Client: This site mixes oily side chains with charged loops and an exposed strand edge. How does a minibinder cover the oily parts while satisfying the polar groups beside them?

Consultant: That is the problem posed by this pyridoxamine 5'-phosphate oxidase family protein from Microbacterium. Every structure here, and every gain, loss or tie, is a computational estimate rather than a measurement.

Client: The target sequence is: MTAAHAPAHTRFADALDATQAQSLREILGAGRLLSLSTVTRHGEAHINTAFFTFSDDFTLYLLSPPSTEHARNAAANPSAAIAVFDSHQTHATRRGAQLFGRLDEIQPEEAESALACFRDRFPDVAEPGQAYGDFARARGVALYAFRPTRAKLFDEALLITDGYVEVALDC

The starting binder is: SDEEAEIARLDAEFLRELERRVEAFAMANGIFSLDLDDYGPEERAALREFAQEQIDEMARARGGDPEEYRERFRDFVERFR

Structure prediction before any mutation:
Amino acid sequence: MTAAHAPAHTRFADALDATQAQSLREILGAGRLLSLSTVTRHGEAHINTAFFTFSDDFTLYLLSPPSTEHARNAAANPSAAIAVFDSHQTHATRRGAQLFGRLDEIQPEEAESALACFRDRFPDVAEPGQAYGDFARARGVALYAFRPTRAKLFDEALLITDGYVEVALDC
Amino acid sequence: SDEEAEIARLDAEFLRELERRVEAFAMANGIFSLDLDDYGPEERAALREFAQEQIDEMARARGGDPEEYRERFRDFVERFR
């Protein structure tokens, strides 16, 4: 595995046009929980939920003890998928996103901004100004970042489509 | 009727505020999912007790009977079984 740098013009956020970005932002902004699929060490699907927030570039953040099954799965195989949908949606009110990408423990250079992002949405998660390292130790948790490389957007009204629009990074 | 619509509106408002309070409690106590596979009976009990306490407090704030509200919003509390 290489630590190759992706070209700046292939970031997931840059693959969305303005309307698609608006659609995804509204879907993620309305949701408070996500469904997360990870791959077990036996190559099987796993699913769980988590509270989440997201950045302007559509990185999603979640908090979990590293001992949870999904965190252990991601540590061994970062391939993951995320769904954000209203569980009671109908065809006429269908709005949601299916995101495909990687789930990794937060990188040190991102940790403070990610915790601040989480605190903006969930003010009671951590004390203002608390450093990530202290927070993570005190709670027994880590931040995880999900970086999409592909999405299916279900937003019939805004995207004027009969199903979904697929967006992907160039291969 | 107008009365029925108002009752439904007030119940929806009650439920939204109850959810907000329980989410804040969960975050303050290191519970980052309402899918409780990752948490044990102690965390589940804490969520149930807090939710019940909030129902009582919110019912009293509306001038209502806490026992009636406990029954009305019982399904919310049952999710933490």

How do they meet?

Consultant: Met27, on the binder's first helix, lies against the target's Phe51, Phe118, Phe122, Asp124 and Val125. In the following loop, binder Phe32 pairs backbones with target Phe51, while binder Ser33 and Asp35 hydrogen-bond to target Thr49. Each swap changes the binder, and each variant is compared with the working design, the best so far.

Client: What about Met27 to Tyr with Asp38 to Glu?

Consultant: The pair is predicted to impair binding, and no reliable pose emerges. A rigid, polar-tipped ring may fit poorly where flexible methionine meets the target's phenylalanines, but lengthening loop residue Asp38, which touches target Thr68, could also matter.

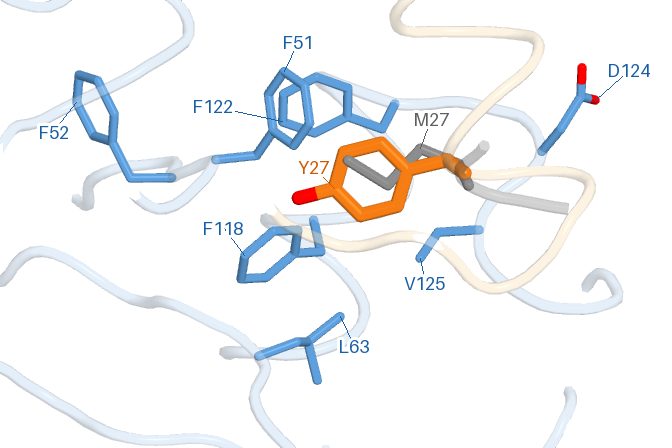
Met27 to Tyr near target Phe51, Phe118 and Phe122, with the old side chain gray, the new one orange and target residues blue. Throughout, dashed lines are the polar contacts of just the one model drawn; a bond that most other predictions lack is treated as absent in the text.

Client: And Phe32 to Tyr?

Consultant: That is a better predicted binder and becomes the working design. The residue keeps its backbone pairing and its contacts with target Leu63 and Val141, trading contact with Val125 for a hydrogen bond to Arg139. The added hydroxyl probably suits this oily patch with a polar rim, even though binder Glu23 loses its salt bridge to target Arg32.

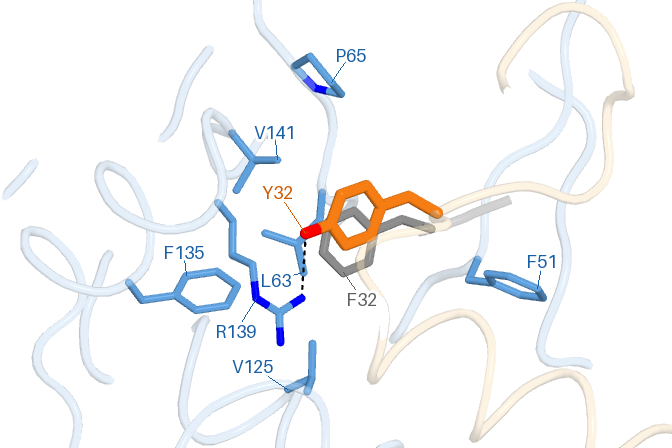
Phe32 to Tyr among target Phe51, Leu63, Arg139 and Val141.

Client: What does Leu15 to Phe do, on the first helix?

Consultant: Predicted binding stays about the same, so the swap is not kept. Leucine has no steady target partner, whereas the ring reaches target His88. That extra contact apparently adds little here.

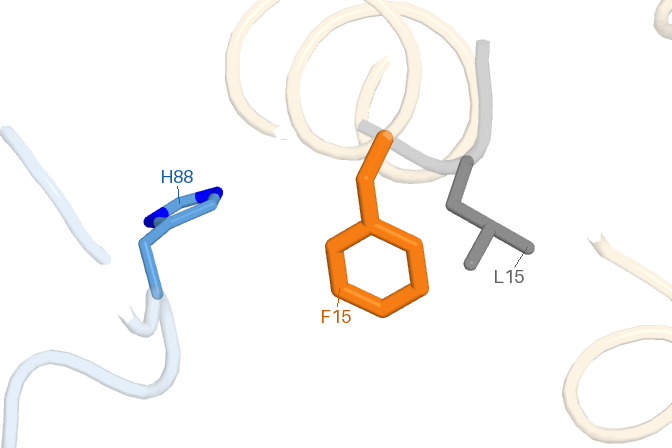
Leu15 to Phe beside target His88.

Client: How does Gly30 to Ser fare, in the loop?

Consultant: It is less likely to bind, by the model. Serine turns a glancing contact with target Arg139 into a hydrogen bond, and binder Glu23 regains its salt bridge, but binder Ala28 leaves target Asp124. Perhaps the loop needs glycine's backbone freedom more than those polar bonds.

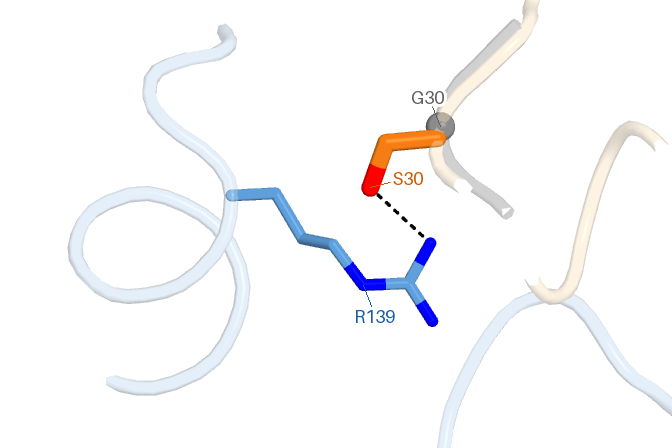
Gly30 to Ser beside target Arg139.

Client: What about Glu23 to Gln, on the first helix?

Consultant: The prediction hardly moves, and Glu23 stays. Both side chains rest on target Phe51, and the variant removes a close approach between positive charges, binder Arg20 and target Arg32. The negative charge at 23 seems dispensable.

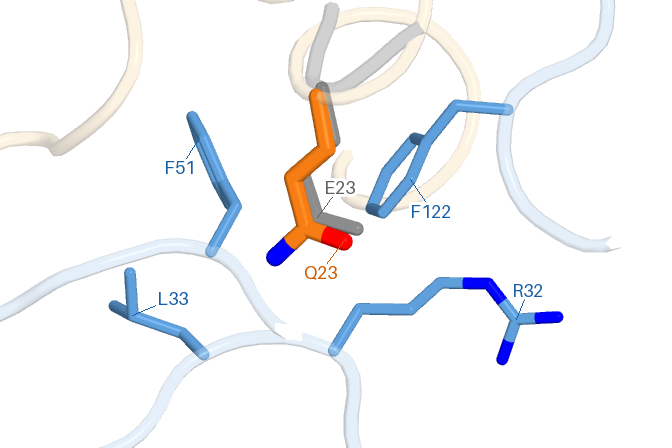
Glu23 to Gln near target Arg32, Phe51 and Phe122.

Client: Take Ala28 to Glu, Ser33 to Phe and Asp35 to Phe together.

Consultant: They are predicted to destabilize the complex severely, leaving its arrangement uncertain. Glutamate would bring like charge toward target Asp124. The rings replace small loop residues along the target strand, including an aspartate that hydrogen-bonds to Thr49. Repulsion, crowding or lost bonds could each be responsible.

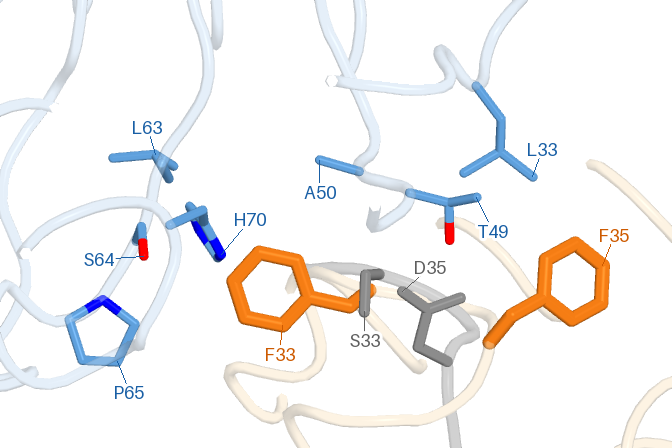
Ser33 to Phe and Asp35 to Phe near target Thr49, Ala50 and Pro65.

Client: And Glu23 to Ala with Ala28 to Met?

Consultant: This pair is predicted to improve binding, and both swaps enter the working design. Ala23 keeps contact with target Phe51 and adds target Arg32. Met28, at the helix's end, retains alanine's contact with target Asp124 and backbone hydrogen bond to Arg139. Closer nonpolar packing is plausible, but neither swap can be credited alone.

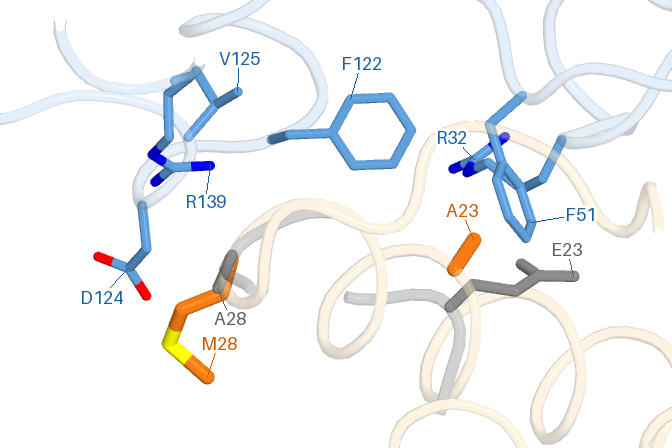
Glu23 to Ala and Ala28 to Met near target Arg32, Phe51, Asp124 and Arg139.

Client: What happens with Ile31 to Gln and Leu34 to Tyr?

Consultant: The result is a much poorer predicted binder that the model cannot place reliably. In the working design's loop, Ile31 grazes target Phe51, while Leu34 sits against target Leu33 and Phe51 and hydrogen-bonds through its backbone to Thr49. Added polarity or bulk may disrupt that snug fit.

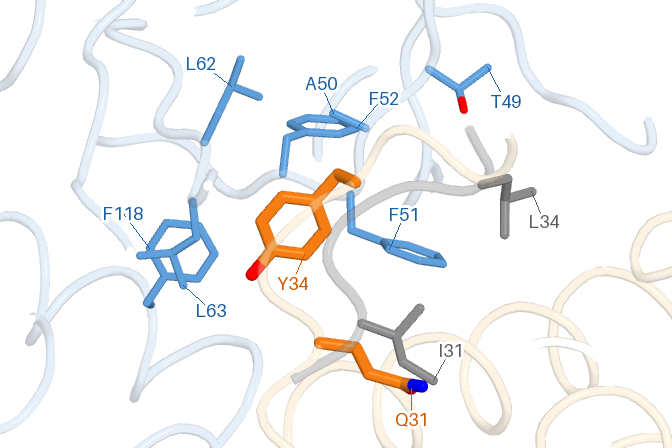
Leu34 to Tyr and Ile31 to Gln, laid onto the earlier design's pose, near target Thr49, Ala50 and Phe51.

Client: How about Glu19 to Asp with Asp35 to Val?

Consultant: Binding is predicted to be badly impaired, with no dependable pose. Glu19, on the first helix, hydrogen-bonds to target His88, which shorter aspartate may not reach. Valine lacks the polar side chain that Asp35 offers beside target Asn48 and Thr49. Either loss could matter.

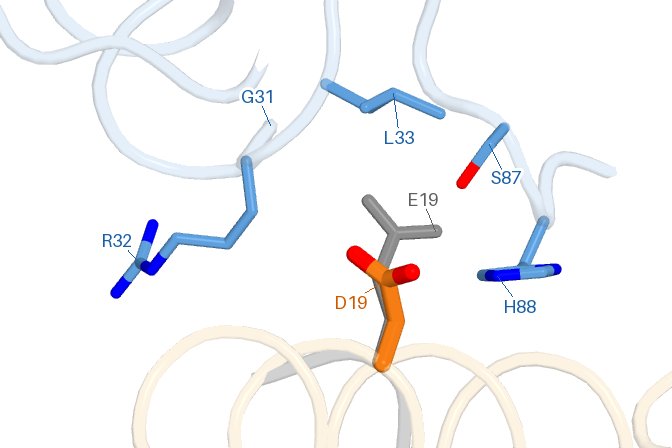
Glu19 to Asp, laid onto the earlier design's pose, near target Arg32, Ser87 and His88.

Client: And Met27 to Phe with Met28 to Ala?

Consultant: That variant is far less likely to bind, by the model. Phe27 keeps methionine's aromatic partners and adds target Leu63 and Val125, but position 28 loses both Asp124 and Arg139. Since earlier designs hold those contacts with Ala28, the ring may be displacing the helix end, though it is not tested alone.

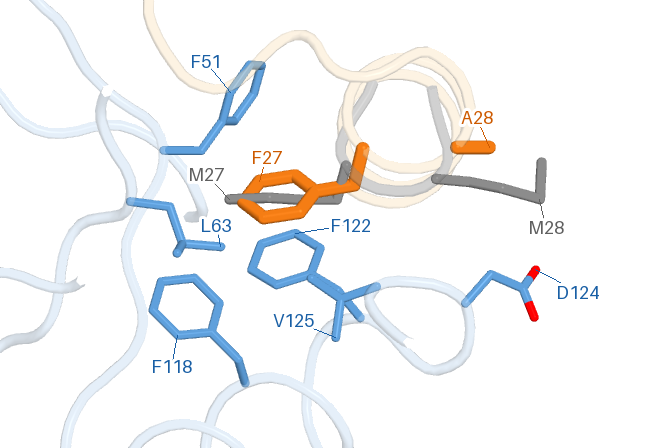
Met27 to Phe and Met28 to Ala near target Phe51, Phe118, Phe122 and Asp124.

Client: What of Leu15 to Asp with Glu19 to Arg?

Consultant: The model predicts a less stable complex. Both new residues hydrogen-bond to target Ser87, and position 15 still touches target His88. However, position 19 loses His88, and binder Met28 loses its backbone bond to target Arg139. The new bonds apparently fail to compensate.

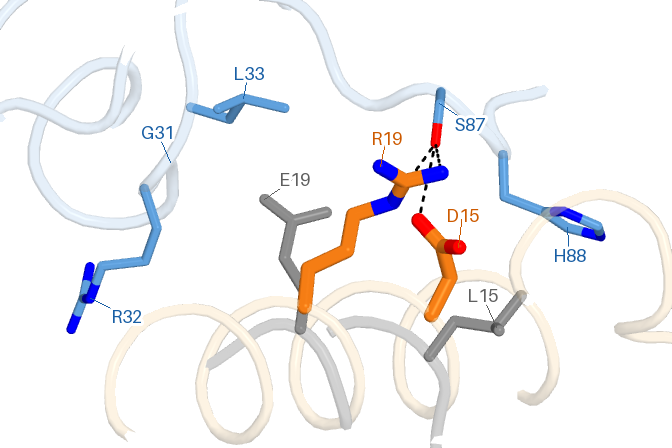
Glu19 to Arg and Leu15 to Asp near target Arg32, Ser87 and His88.

Client: What does Tyr32 to Trp give?

Consultant: A poorer predicted binder. Tryptophan keeps the backbone pairing and spreads onto target Pro65 and Val125, but touches Arg139 without tyrosine's hydrogen bond. Binder Met28 also loses its bond to that arginine. A well-placed hydroxyl seems worth more here than a larger ring.

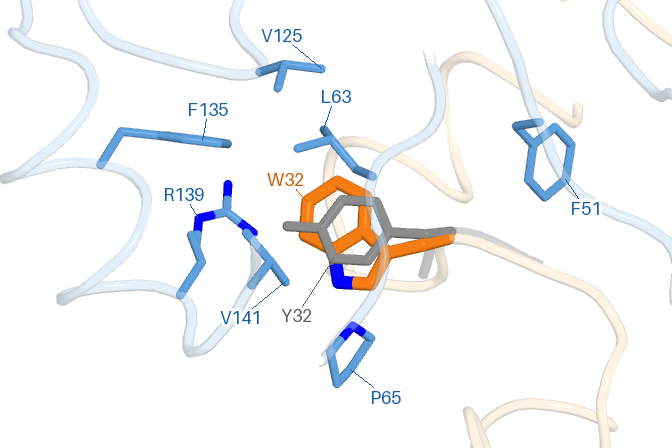
Tyr32 to Trp among target Leu63, Pro65, Val125 and Arg139.

Client: Consider Leu15 to Phe, Pro41 to Asp and Tyr69 to Lys.

Consultant: Together they are predicted to stabilize the complex, and all are carried forward. Phe15 touches target His88, as leucine does by this stage; binder Phe73 joins it there, while binder Glu19 lets go. Positions 41 and 69, on the second and third helices, have no steady target contact before or after. Phe15 alone was neutral earlier, so an indirect effect on the binder's fold is possible, but the contacts don't settle it.

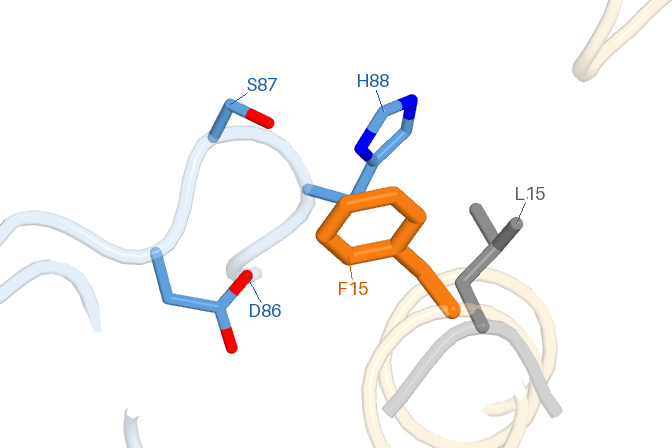
Leu15 to Phe near target Asp86, Ser87 and His88.

Client: How do Met27 to Ala and Asp38 to Ser fare?

Consultant: They make a far poorer predicted binder, without a trustworthy pose. Alanine probably leaves a gap against target Phe51, Phe118 and Phe122, although changing Asp38 beside target Thr68 may contribute too.

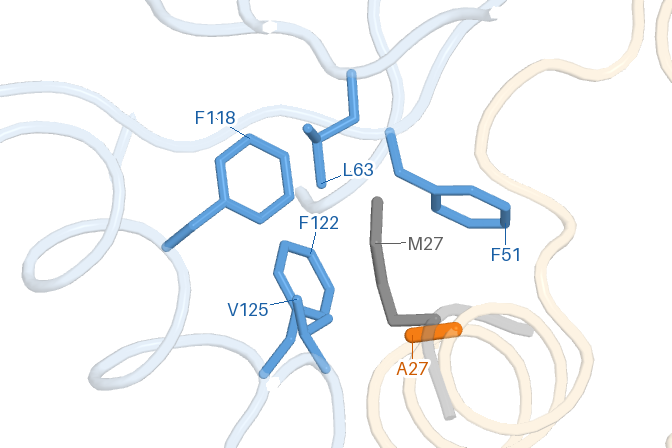
Met27 to Ala near target Phe51, Phe118 and Phe122.

Client: And Tyr32 to Phe with Leu34 to Thr?

Consultant: These are predicted to impair binding. Phe32 keeps its packing but cannot hydrogen-bond to target Arg139, consistent with the earlier preference for tyrosine. Thr34 still touches target Leu33 and Phe51 and hydrogen-bonds to Thr49, but leucine's backbone pairing with Thr49 disappears. Both swaps may carry a cost.

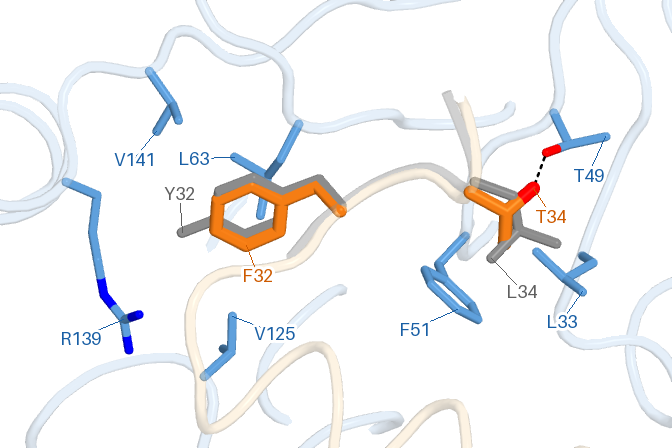
Tyr32 to Phe and Leu34 to Thr near target Leu33, Thr49, Phe51 and Arg139.

Client: What about Ala24 to Trp with Tyr32 to Leu?

Consultant: By the model, binding becomes much less likely, and the pose is unresolved. Ala24, on the first helix, only brushes target Phe122, yet may have no room for tryptophan. Leucine removes the ring lying on target Leu63 and Val141, along with the hydroxyl for Arg139.

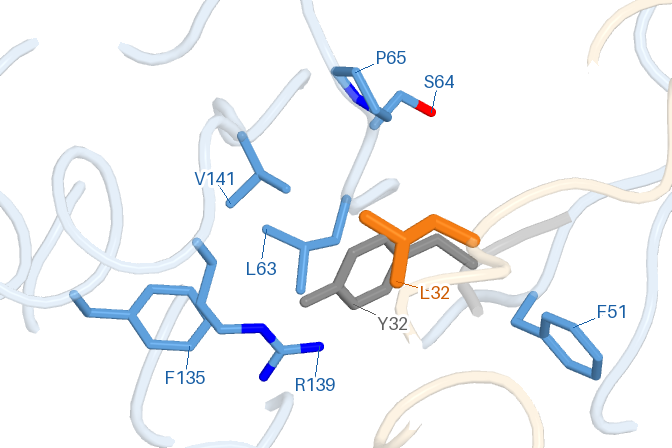
Tyr32 to Leu among target Phe51, Leu63, Arg139 and Val141.

Client: And Ser33 to Arg?

Consultant: That alone is predicted to destabilize the complex greatly. Serine touches target Ala50, and arginine extends to Pro65 and Thr68 as well, without gaining a salt bridge. Wedged between binder residues that pair with the target's backbone, a long, charged side chain is probably hard to accommodate.

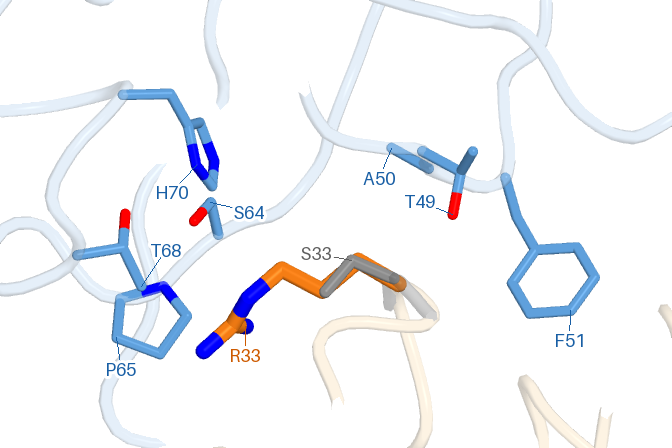
Ser33 to Arg near target Ala50, Pro65 and Thr68.

Client: What comes of Ala8 to Ile, Glu19 to Asp and Ile31 to Val?

Consultant: They are predicted to impair binding sharply, and the model finds no convincing placement. Glu19 now hydrogen-bonds to the backbone of target Arg32, so shortening it may again cost reach. Ala8, on the first helix, just skims target His88 and Thr90, as binder Ile31 does Phe51. The cause cannot be pinned on one swap.

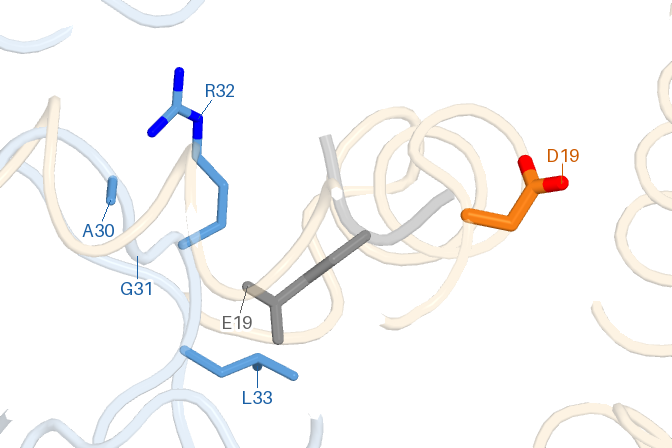
Glu19 to Asp, laid onto the earlier design's pose, near target Gly31, Arg32 and Leu33.

Client: Which design is best overall?

Consultant: The one carrying Leu15 to Phe, Glu23 to Ala, Ala28 to Met, Phe32 to Tyr, Pro41 to Asp and Tyr69 to Lys. It is a far better predicted binder than the start, with a confidently modelled interface.

Its sequence is: SDEEAEIARLDAEFFRELERRVAAFAMMNGIYSLDLDDYGDEERAALREFAQEQIDEMARARGGDPEEKRERFRDFVERFR

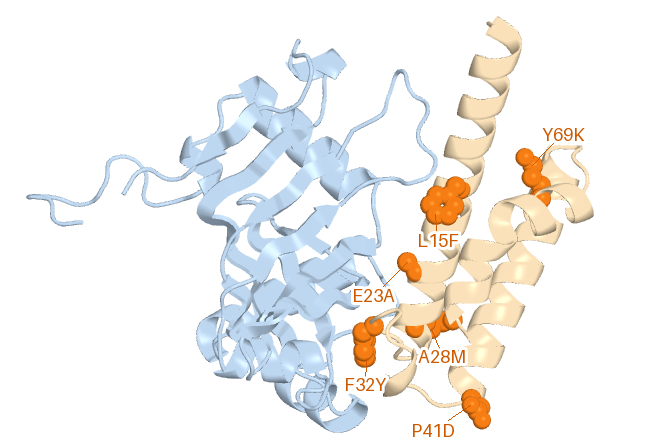
The whole final complex, with the target pale blue, the binder pale orange and side chains that differ from the start as orange spheres.

Client: So what does this target want from a binder?

Consultant: The predictions favor a helix and loop fitted around the target's Phe51. The clearest preference is tyrosine at binder position 32, pairing backbones with Phe51, covering Leu63 and Val141, and hydrogen-bonding to Arg139. The binder's loop also does best with glycine at 30 and small serine at 33.

Evidence from combined swaps is less certain. It favors flexible methionine at binder position 27 against the target's phenylalanines, leucine at 34 and aspartate at 35 along the target strand, and alanine at 23 together with methionine at 28. Toward the edge, the best design keeps glutamate at 19 beside target Arg32, and sets binder Phe15 and Phe73 against target His88.

The predictions argue against bulk along the strand, against shrinking position 27 or giving it a ring, and against adding contacts for their own sake. Several variants touch more of the target or form new hydrogen bonds and are still poorer predicted binders.